Client: The target is the U6 snRNA-associated Sm-like protein LSm3: MADDADQQQTTNTVEEPLDLIRLSLDERIYVKMRNDRELRGRLHAYDQHLNMILGDVEETVTTIEIDEETYEEIYKSTKRNIPMLFVRGDGVVLVAPPLRVG

The starting nanobody is: DVQLVESGGGLVQAGGSLRLSCAASGFTENIVLEYWGRQAPGKGREWVSDITARRGITYYASSVKGRFTISRDNAKNTLYLQMNNLKPEDTALYYCVKVYLSSSGSFRFVWGQGTQVTVSS

Predicted structure:
């Protein structure tokens, strides 16, 4: 069987988080964190544990509050800009290309 | 043993210029990011500028953009910060940081003791 030769091919297919991160070096990247924290920023550096250094970061944090009179869930989002942020790899849930926005 | 030594600080009048240097010794080839930070008395640390290793793309804090220029001389293993049109609010201890990958592929950080910049009005 010739299966060993096929495993040597270089592809642009993103199959693991590190593949997308490698392709996003010096580009913008979307990172979802465990604590309802979303990050959009430039990828300045990364390591093999998904630790990342991001620049020009927009952070979005979403919280849920309950209106005591209506009992409805109220979703509140806070955005802030962070010039440089170190991201711990053990808190990363998802990495993606930035979503298309306008 | 990796060591960073900053130099080039001093006292300068507002509107003046200084060039900071960060000389490195004992460094490996696995540098992934280099940056300057500063800390004014009684204030927290502020990122000032960085230069990425792969493409050498430079970035600046909004407070210094257009006045400061980061550069790197790989042959001398030295990082520079050219500071023009200095303002009293630029007064701080300036320090350089280099980020590199260990043989295991993990981030390692090295920083120097810093060099004092004082801008008089």
């Amino acid at each position: 069987m010739a299966d060993d030769a096929d495993q040597q091919q270089t592809t642009n297919t993103v199959e693991e988080p590190l593949d997308l991160i490698r392709l996003s070096l010096d580009e913008r990247i979307y990172v979802k964190m465990r604590n309802d924290r979303e990050l959009r920023g430039r990828l300045h550096a990364y390591d093999q544990h998904l630790n990342m250094i991001l620049g020009d970061v927009e952070e979005t944090v979403t919280t849920i509050e309950i209106d005591e009179e209506t009992y409805e869930e109220i979703y509140k989002s806070t955005k802030r800009n962070i010039p440089m942020l170190f991201v711990r790899g053990d808190g990363v849930v998802l990495v993606a290309p930035p979503l298309r926005v306008g | 043993d990796v060591q960073l030594v900053e130099s080039g600080g001093g006292l300068v009048q507002a509107g003046g210029s200084l060039r900071l240097s960060c000389a490195a010794s004992g460094f490996t080839e696995n540098i992934v990011l280099e940056y300057w930070g500063r800390q004014a008395p009684g204030k927290g640390r502020e990122w000032v500028s960085d230069i990425t290793a792969r493409r050498g793309i430079t970035y600046y804090a909004s407070s210094v953009k257009g006045r400061f220029t980061i550069s790197r001389d790989n042959a001398k293993n030295t990082l520079y910060l050219q500071m023009n049109n200095l303002k009293p609010e630029d007064t701080a201890l300036y320090y350089c940081v280099k980020v590199y990958l260990s043989s295991s592929g993990s981030f390692r950080f090295v920083w120097g003791q810093g060099t004092q910049v004082t801008v008089s009005s």

Consultant: Every structure and every change in binding here is a prediction, not a measurement.

Client: Numbering sequentially along each chain, the first mutant has Leu101Arg and Ser106Thr in the nanobody's CDR3. Leu101 rests against target Asp47, and Ser106 hydrogen-bonds to target His49. How does it fare?

Consultant: It is predicted to bind far worse, so the start remains the working design. No reliable pose emerges, and the two mutations' effects cannot be separated.

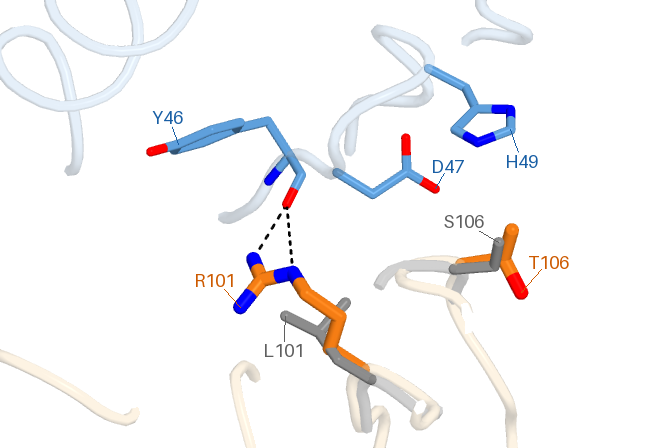
Leu101Arg and Ser106Thr near target Tyr46, Asp47 and His49, with old side chains gray, new ones orange and target residues blue. The close-ups each come from a single predicted structure, whose polar contacts are dashed; the discussion ignores those that don't recur across predictions.

Client: What about Leu33Asp with Arg108Gln? In CDR1, Leu33 touches target His44 and Ile53, while Arg108 in CDR3 has no steady contact.

Consultant: The pair is inferior by the score, and its placement is uncertain. A charge beside the target's nonpolar Ile53 could be costly, though this mutant alone cannot show that.

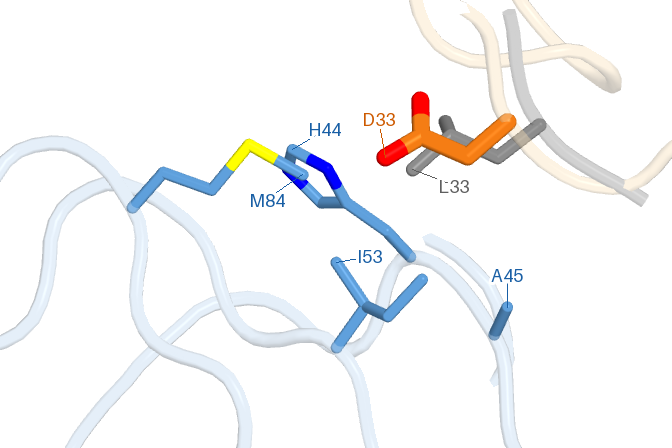
Leu33Asp with target His44, Ala45, Ile53 and Met84.

Client: And Leu101Arg alone, replacing the leucine against target Asp47?

Consultant: It is a far poorer predicted binder, with no dependable pose, so it fails without help from Ser106Thr. Arginine might seem a natural partner for aspartate, but leucine's fit apparently matters more than opposite charge.

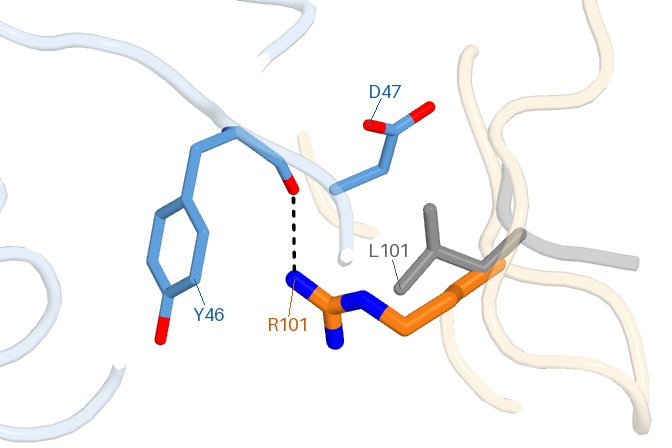
Leu101Arg beside target Tyr46 and Asp47.

Client: In CDR2, Ile57 lies against target Asp26. What does Ile57Ser do?

Consultant: This mutant is predicted to bind better and becomes the working design. Ser57 only grazes Asp26, which gains a hydrogen bond from binder Tyr59 and loses its salt bridge to binder Arg55. Binder Asp50 also settles against target His44. Removing a greasy group may let the carboxylate of Asp26 find more suitable polar surroundings.

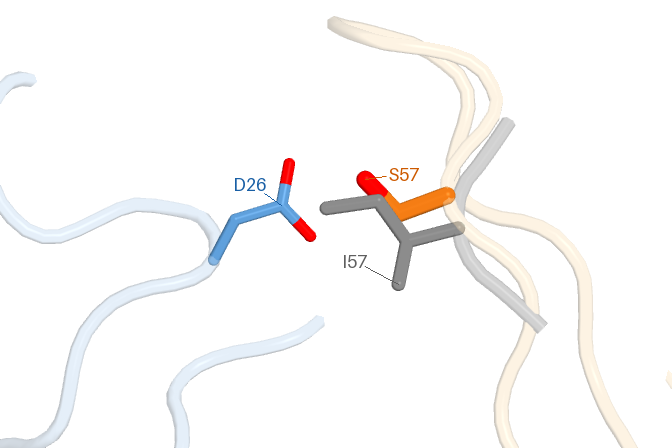
Ile57Ser beside target Asp26.

Client: Val99 in CDR3 contacts target Ile53. How does Val99Ala compare?

Consultant: By the score it is inferior. Alanine hardly reaches Ile53, and binder Asp50 stops packing against target His44. Valine's two methyl groups probably fill space that alanine leaves empty.

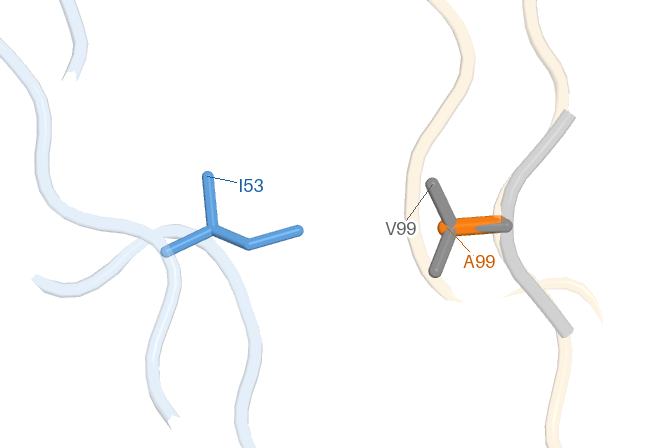
Val99Ala beside target Ile53.

Client: Leu101Gly removes the side chain that meets target Asp47. What follows?

Consultant: Predicted binding is far worse, and the complex cannot be modelled with confidence. With both arginine and glycine disfavored, leucine's size and nonpolar shape seem important. Glycine may also loosen the loop.

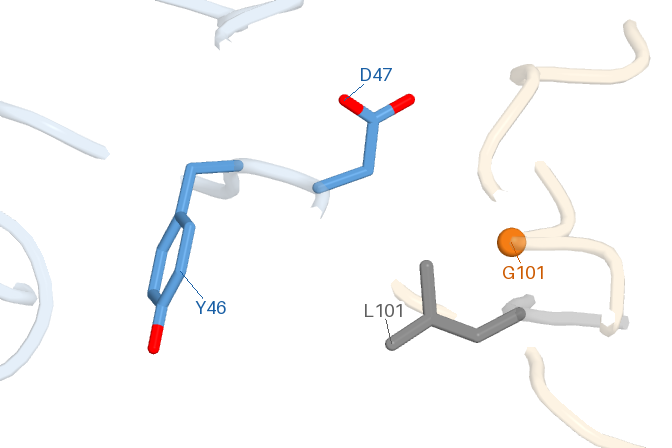
Leu101Gly with target Tyr46 and Asp47.

Client: What of Arg108Gln by itself, where the arginine has no lasting target contact?

Consultant: It is superior by the score and is carried forward with Ile57Ser. Glutamine makes no steady contact either, so contacts do not explain the gain. The result does point to Leu33Asp as the likely burden in the earlier pair.

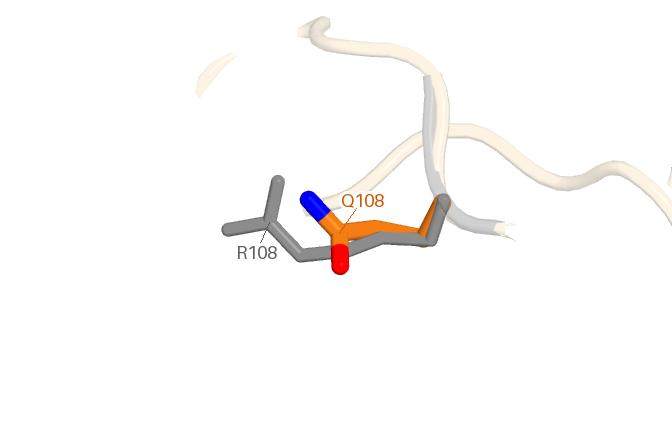
Arg108Gln, with no target residue close enough to draw.

Client: Thr28Ile and Glu29Ser change two CDR1 residues that lack stable contact with the target. What is the result?

Consultant: The mutant is a better predicted binder, and both mutations join the working design. Neither new residue engages the target steadily, so the contacts offer no reason, and neither can be credited alone.

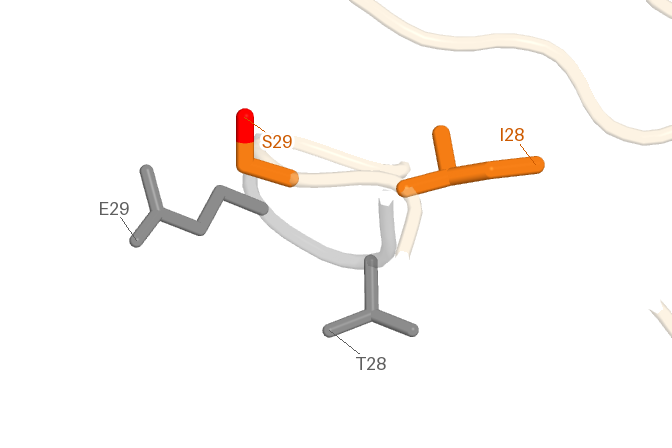
Thr28Ile and Glu29Ser, with no target residue near enough to show.

Client: Next come Val99Ile and Phe107Leu. Val99 touches target Ile53. Phe107, in CDR3, nestles among target Ala45, Tyr46, Asp47, Asn51, Met52, Ile53 and Phe86, with a backbone hydrogen bond to Asp47.

Consultant: That mutant is predicted to bind far worse. Ile99 still meets Ile53, and Leu107 keeps the backbone bond but loses Ala45, Met52 and Phe86. Binder Asp50 no longer packs against target His44, and binder Tyr59 loses its bond to target Asp26. Leucine may underfill the ring's site, though either mutation could contribute.

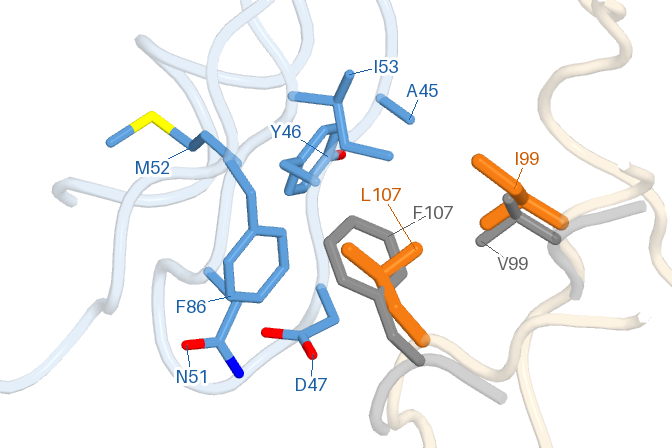
Val99Ile and Phe107Leu amid target residues including Ala45, Met52, Ile53 and Phe86.

Client: How about Val32Phe with Arg54Glu? Val32 in CDR1 sits against target Ala45. Arg54 in CDR2 lies on target Leu25 and now hydrogen-bonds to the backbone of target Arg22.

Consultant: It is far inferior by the score, with no trustworthy pose. Phenylalanine might crowd Ala45, or glutamate might be repelled by target Asp26, but the pair does not distinguish these.

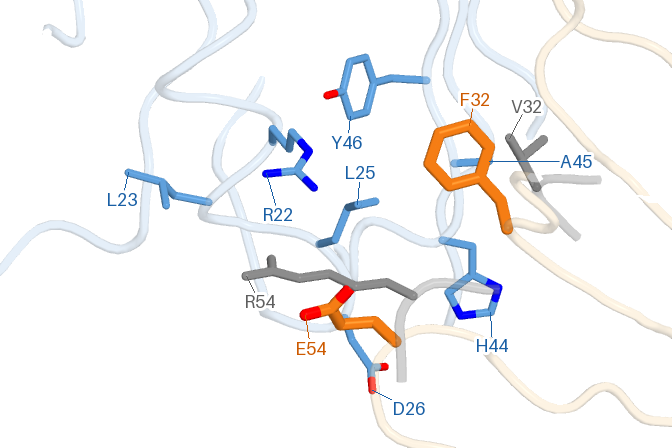
Val32Phe and Arg54Glu near target Arg22, Leu25, Asp26 and Ala45.

Client: And Arg54Val alone, at that contact with target Arg22 and Leu25?

Consultant: Predicted binding is about the same, and the working design keeps arginine. Valine still touches Leu25 but lacks the bond to Arg22. Binder Arg55 gains a hydrogen bond to the Leu25 backbone, while binder Thr52 loses its hydrogen bond and packing with target Asp26. These changes may roughly cancel.

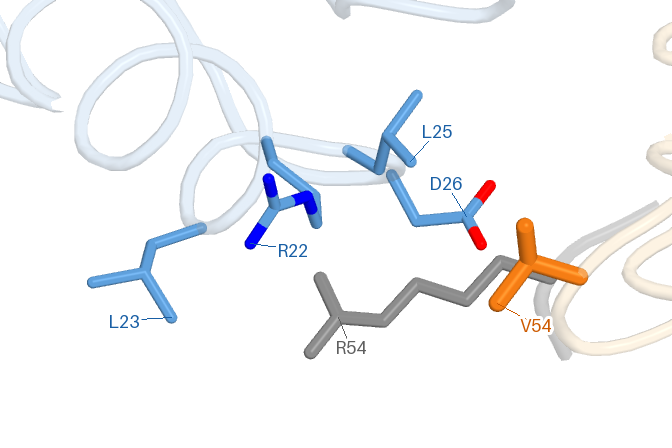
Arg54Val with target Arg22, Leu23, Leu25 and Asp26.

Client: Arg54Trp replaces the same arginine, together with Tyr59Phe in CDR2. Tyr59 hydrogen-bonds to target Asp26 and leans on target Arg42 and His44. What happens?

Consultant: The score is essentially level, and neither mutation is kept. Trp54 holds Leu25 without the Arg22 bond, and Phe59 retains the ring's packing. Asp26 loses the tyrosine's hydrogen bond and its contact with binder Arg55, but gains a bond from binder Ser57, which may compensate.

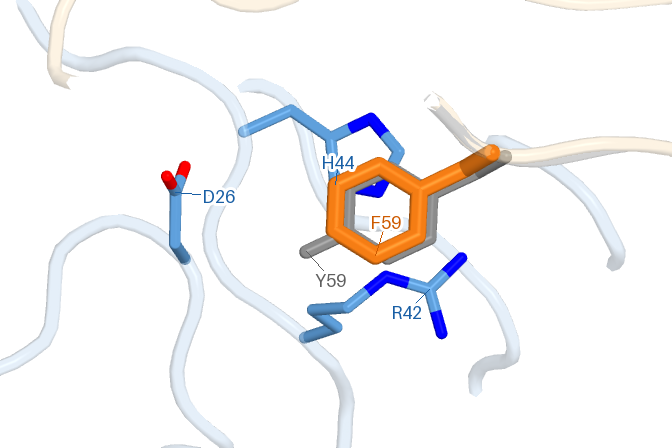
Tyr59Phe with target Asp26, Arg42 and His44.

Client: Val32Ile adds one carbon to the side chain facing target Ala45. How does that go?

Consultant: It gives a far poorer predicted binder. Isoleucine still touches Ala45, so the contacts leave the drop unexplained. The space may be too tight for more than valine, which would also fit the mutant containing Val32Phe.

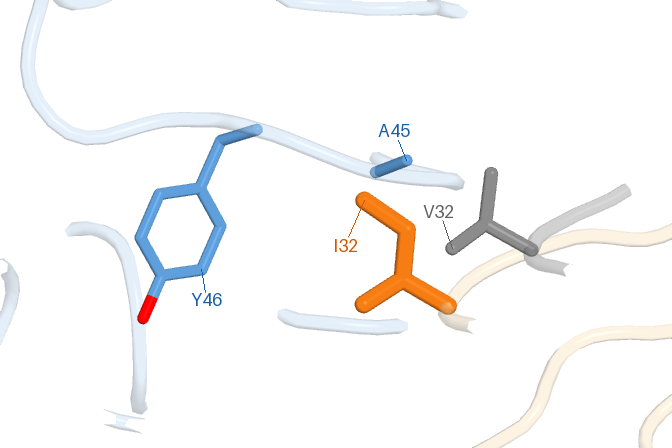
Val32Ile beside target Ala45 and Tyr46.

Client: What does Phe107Leu do alone, in the ring's site among target Ala45, Met52, Phe86 and their neighbors?

Consultant: It is predicted to bind worse. Leucine again misses those residues, and the same contacts of binder Asp50 and Tyr59 disappear, as does the backbone hydrogen bond between binder Gly105 and target Gln48. The broad ring probably seats the loop. The loss is larger with Val99Ile present, suggesting that isoleucine adds a cost.

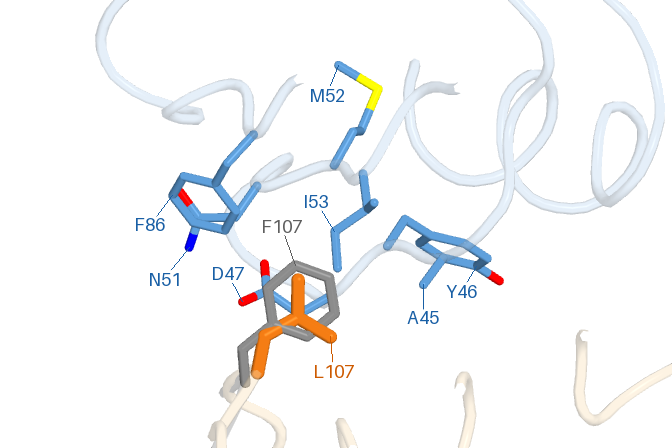
Phe107Leu among target Ala45, Tyr46, Asp47, Asn51, Met52, Ile53 and Phe86.

Client: Consider Ser102Asp and Phe109Gln in CDR3. Ser102 has no steady partner, whereas Phe109 presses on target Ile53 and Phe86.

Consultant: This mutant is inferior by the score. Asp102 finds no steady partner either, and Gln109 leaves Ile53 and merely brushes Phe86. A polar amide probably covers that hydrophobic patch poorly, although Ser102Asp may share the blame.

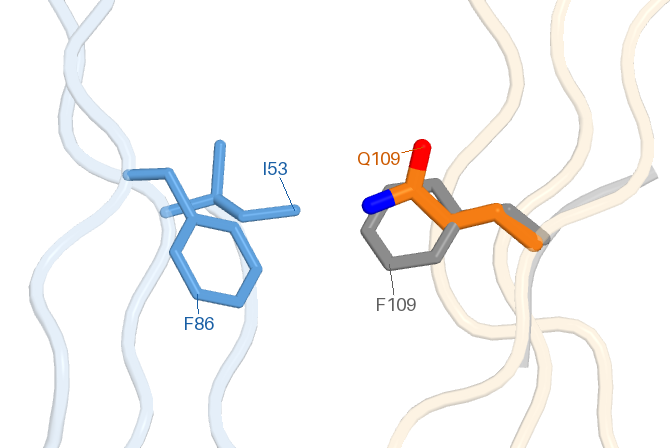
Phe109Gln beside target Ile53 and Phe86.

Client: What about Val32Leu with Asp50Glu? Val32 meets target Ala45, and Asp50 in CDR2 both packs against and hydrogen-bonds to target His44.

Consultant: Together they make a poorer predicted binder. Both new residues keep those contacts, and binder Arg55 gains a salt bridge to target Asp26, but binder Thr52 loses its hold on Asp26 and His44. The longer side chains may nudge CDR2 out of place, though neither is tested alone.

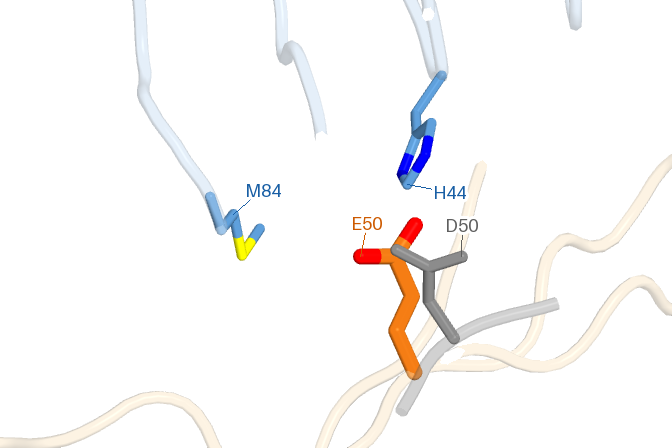
Asp50Glu with target His44 and Met84.

Client: Gly105 bonds backbone to backbone with target Gln48, and Phe107 spans the target surface from Ala45 across to Phe86. How do Gly105Asn and Phe107Gly fare?

Consultant: The mutant is predicted to bind far worse, and no convincing pose is found. Removing the ring plausibly empties its site, and asparagine may disfavor a loop shape that glycine allows.

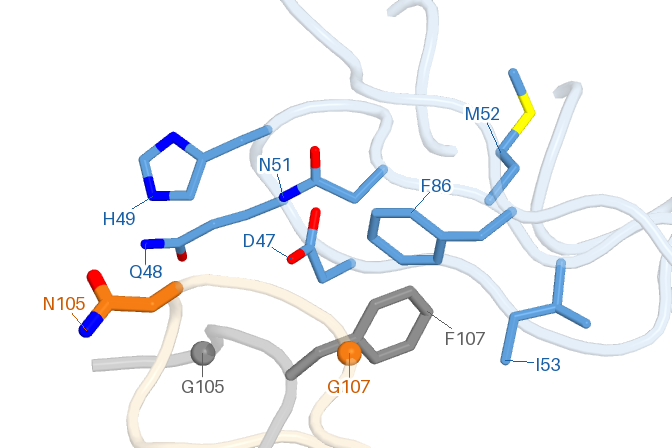
Gly105Asn and Phe107Gly near target Asp47, Gln48, Ile53 and Phe86.

Client: And Gly105His with Phe107Tyr, at those same contacts?

Consultant: It is far inferior by the score, again without a reliable pose. Tyrosine keeps the ring, so its hydroxyl may fit badly, or losing Gly105 may be harmful in itself.

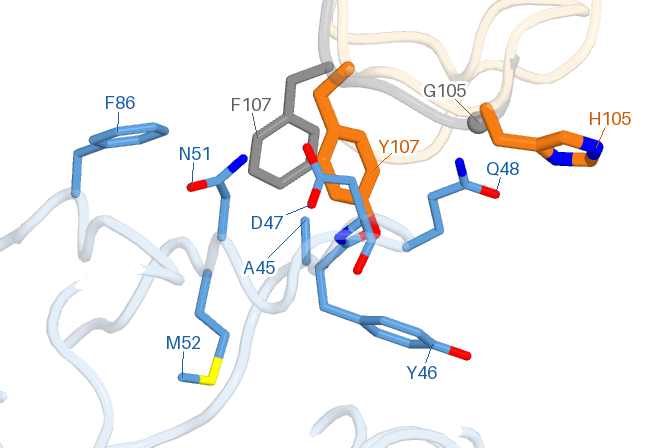
Gly105His and Phe107Tyr laid onto the working design's pose, near target Ala45, Gln48, Met52 and Phe86.

Client: Which design ranks highest overall?

Consultant: The one carrying Thr28Ile, Glu29Ser, Ile57Ser and Arg108Gln: DVQLVESGGGLVQAGGSLRLSCAASGFISNIVLEYWGRQAPGKGREWVSDITARRGSTYYASSVKGRFTISRDNAKNTLYLQMNNLKPEDTALYYCVKVYLSSSGSFQFVWGQGTQVTVSS

It is predicted to bind far better than the start, with moderate confidence in the modelled interface.

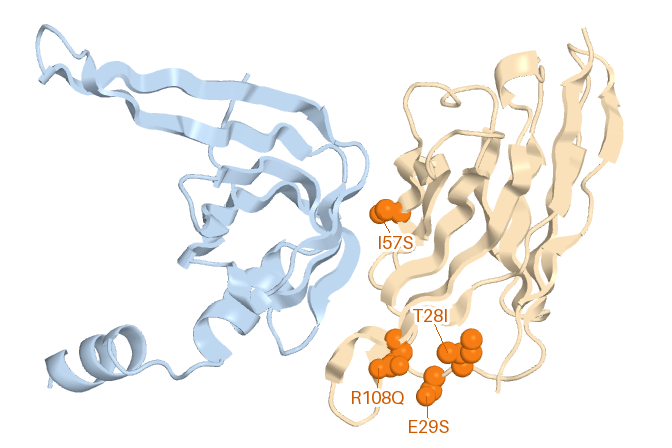
The final complex, with the target pale blue, the binder pale orange and side chains that differ from the start as orange spheres.

Client: So what does this target want from a binder?

Consultant: The predictions favor closely fitted nonpolar side chains over the target's strands around Ala45, Ile53 and Phe86. On the binder, that means phenylalanine at 107, valine at 32 and 99, and probably Leu33 and Phe109. Leu101 is preferred against target Asp47, while Gly105 and Ser106 supply hydrogen bonds to the adjoining target loop.

Near target Asp26, they favor small, polar serine over isoleucine at binder position 57. Positions 54 and 59 tolerate replacements that preserve packing. Gln108 and the Ile28 and Ser29 pair are also favored, without steady contacts.

They argue against enlarging binder Val32, resizing Val99, shrinking Phe107, putting arginine or glycine at 101 and, less certainly, placing charged or polar groups against the target's hydrophobic patch.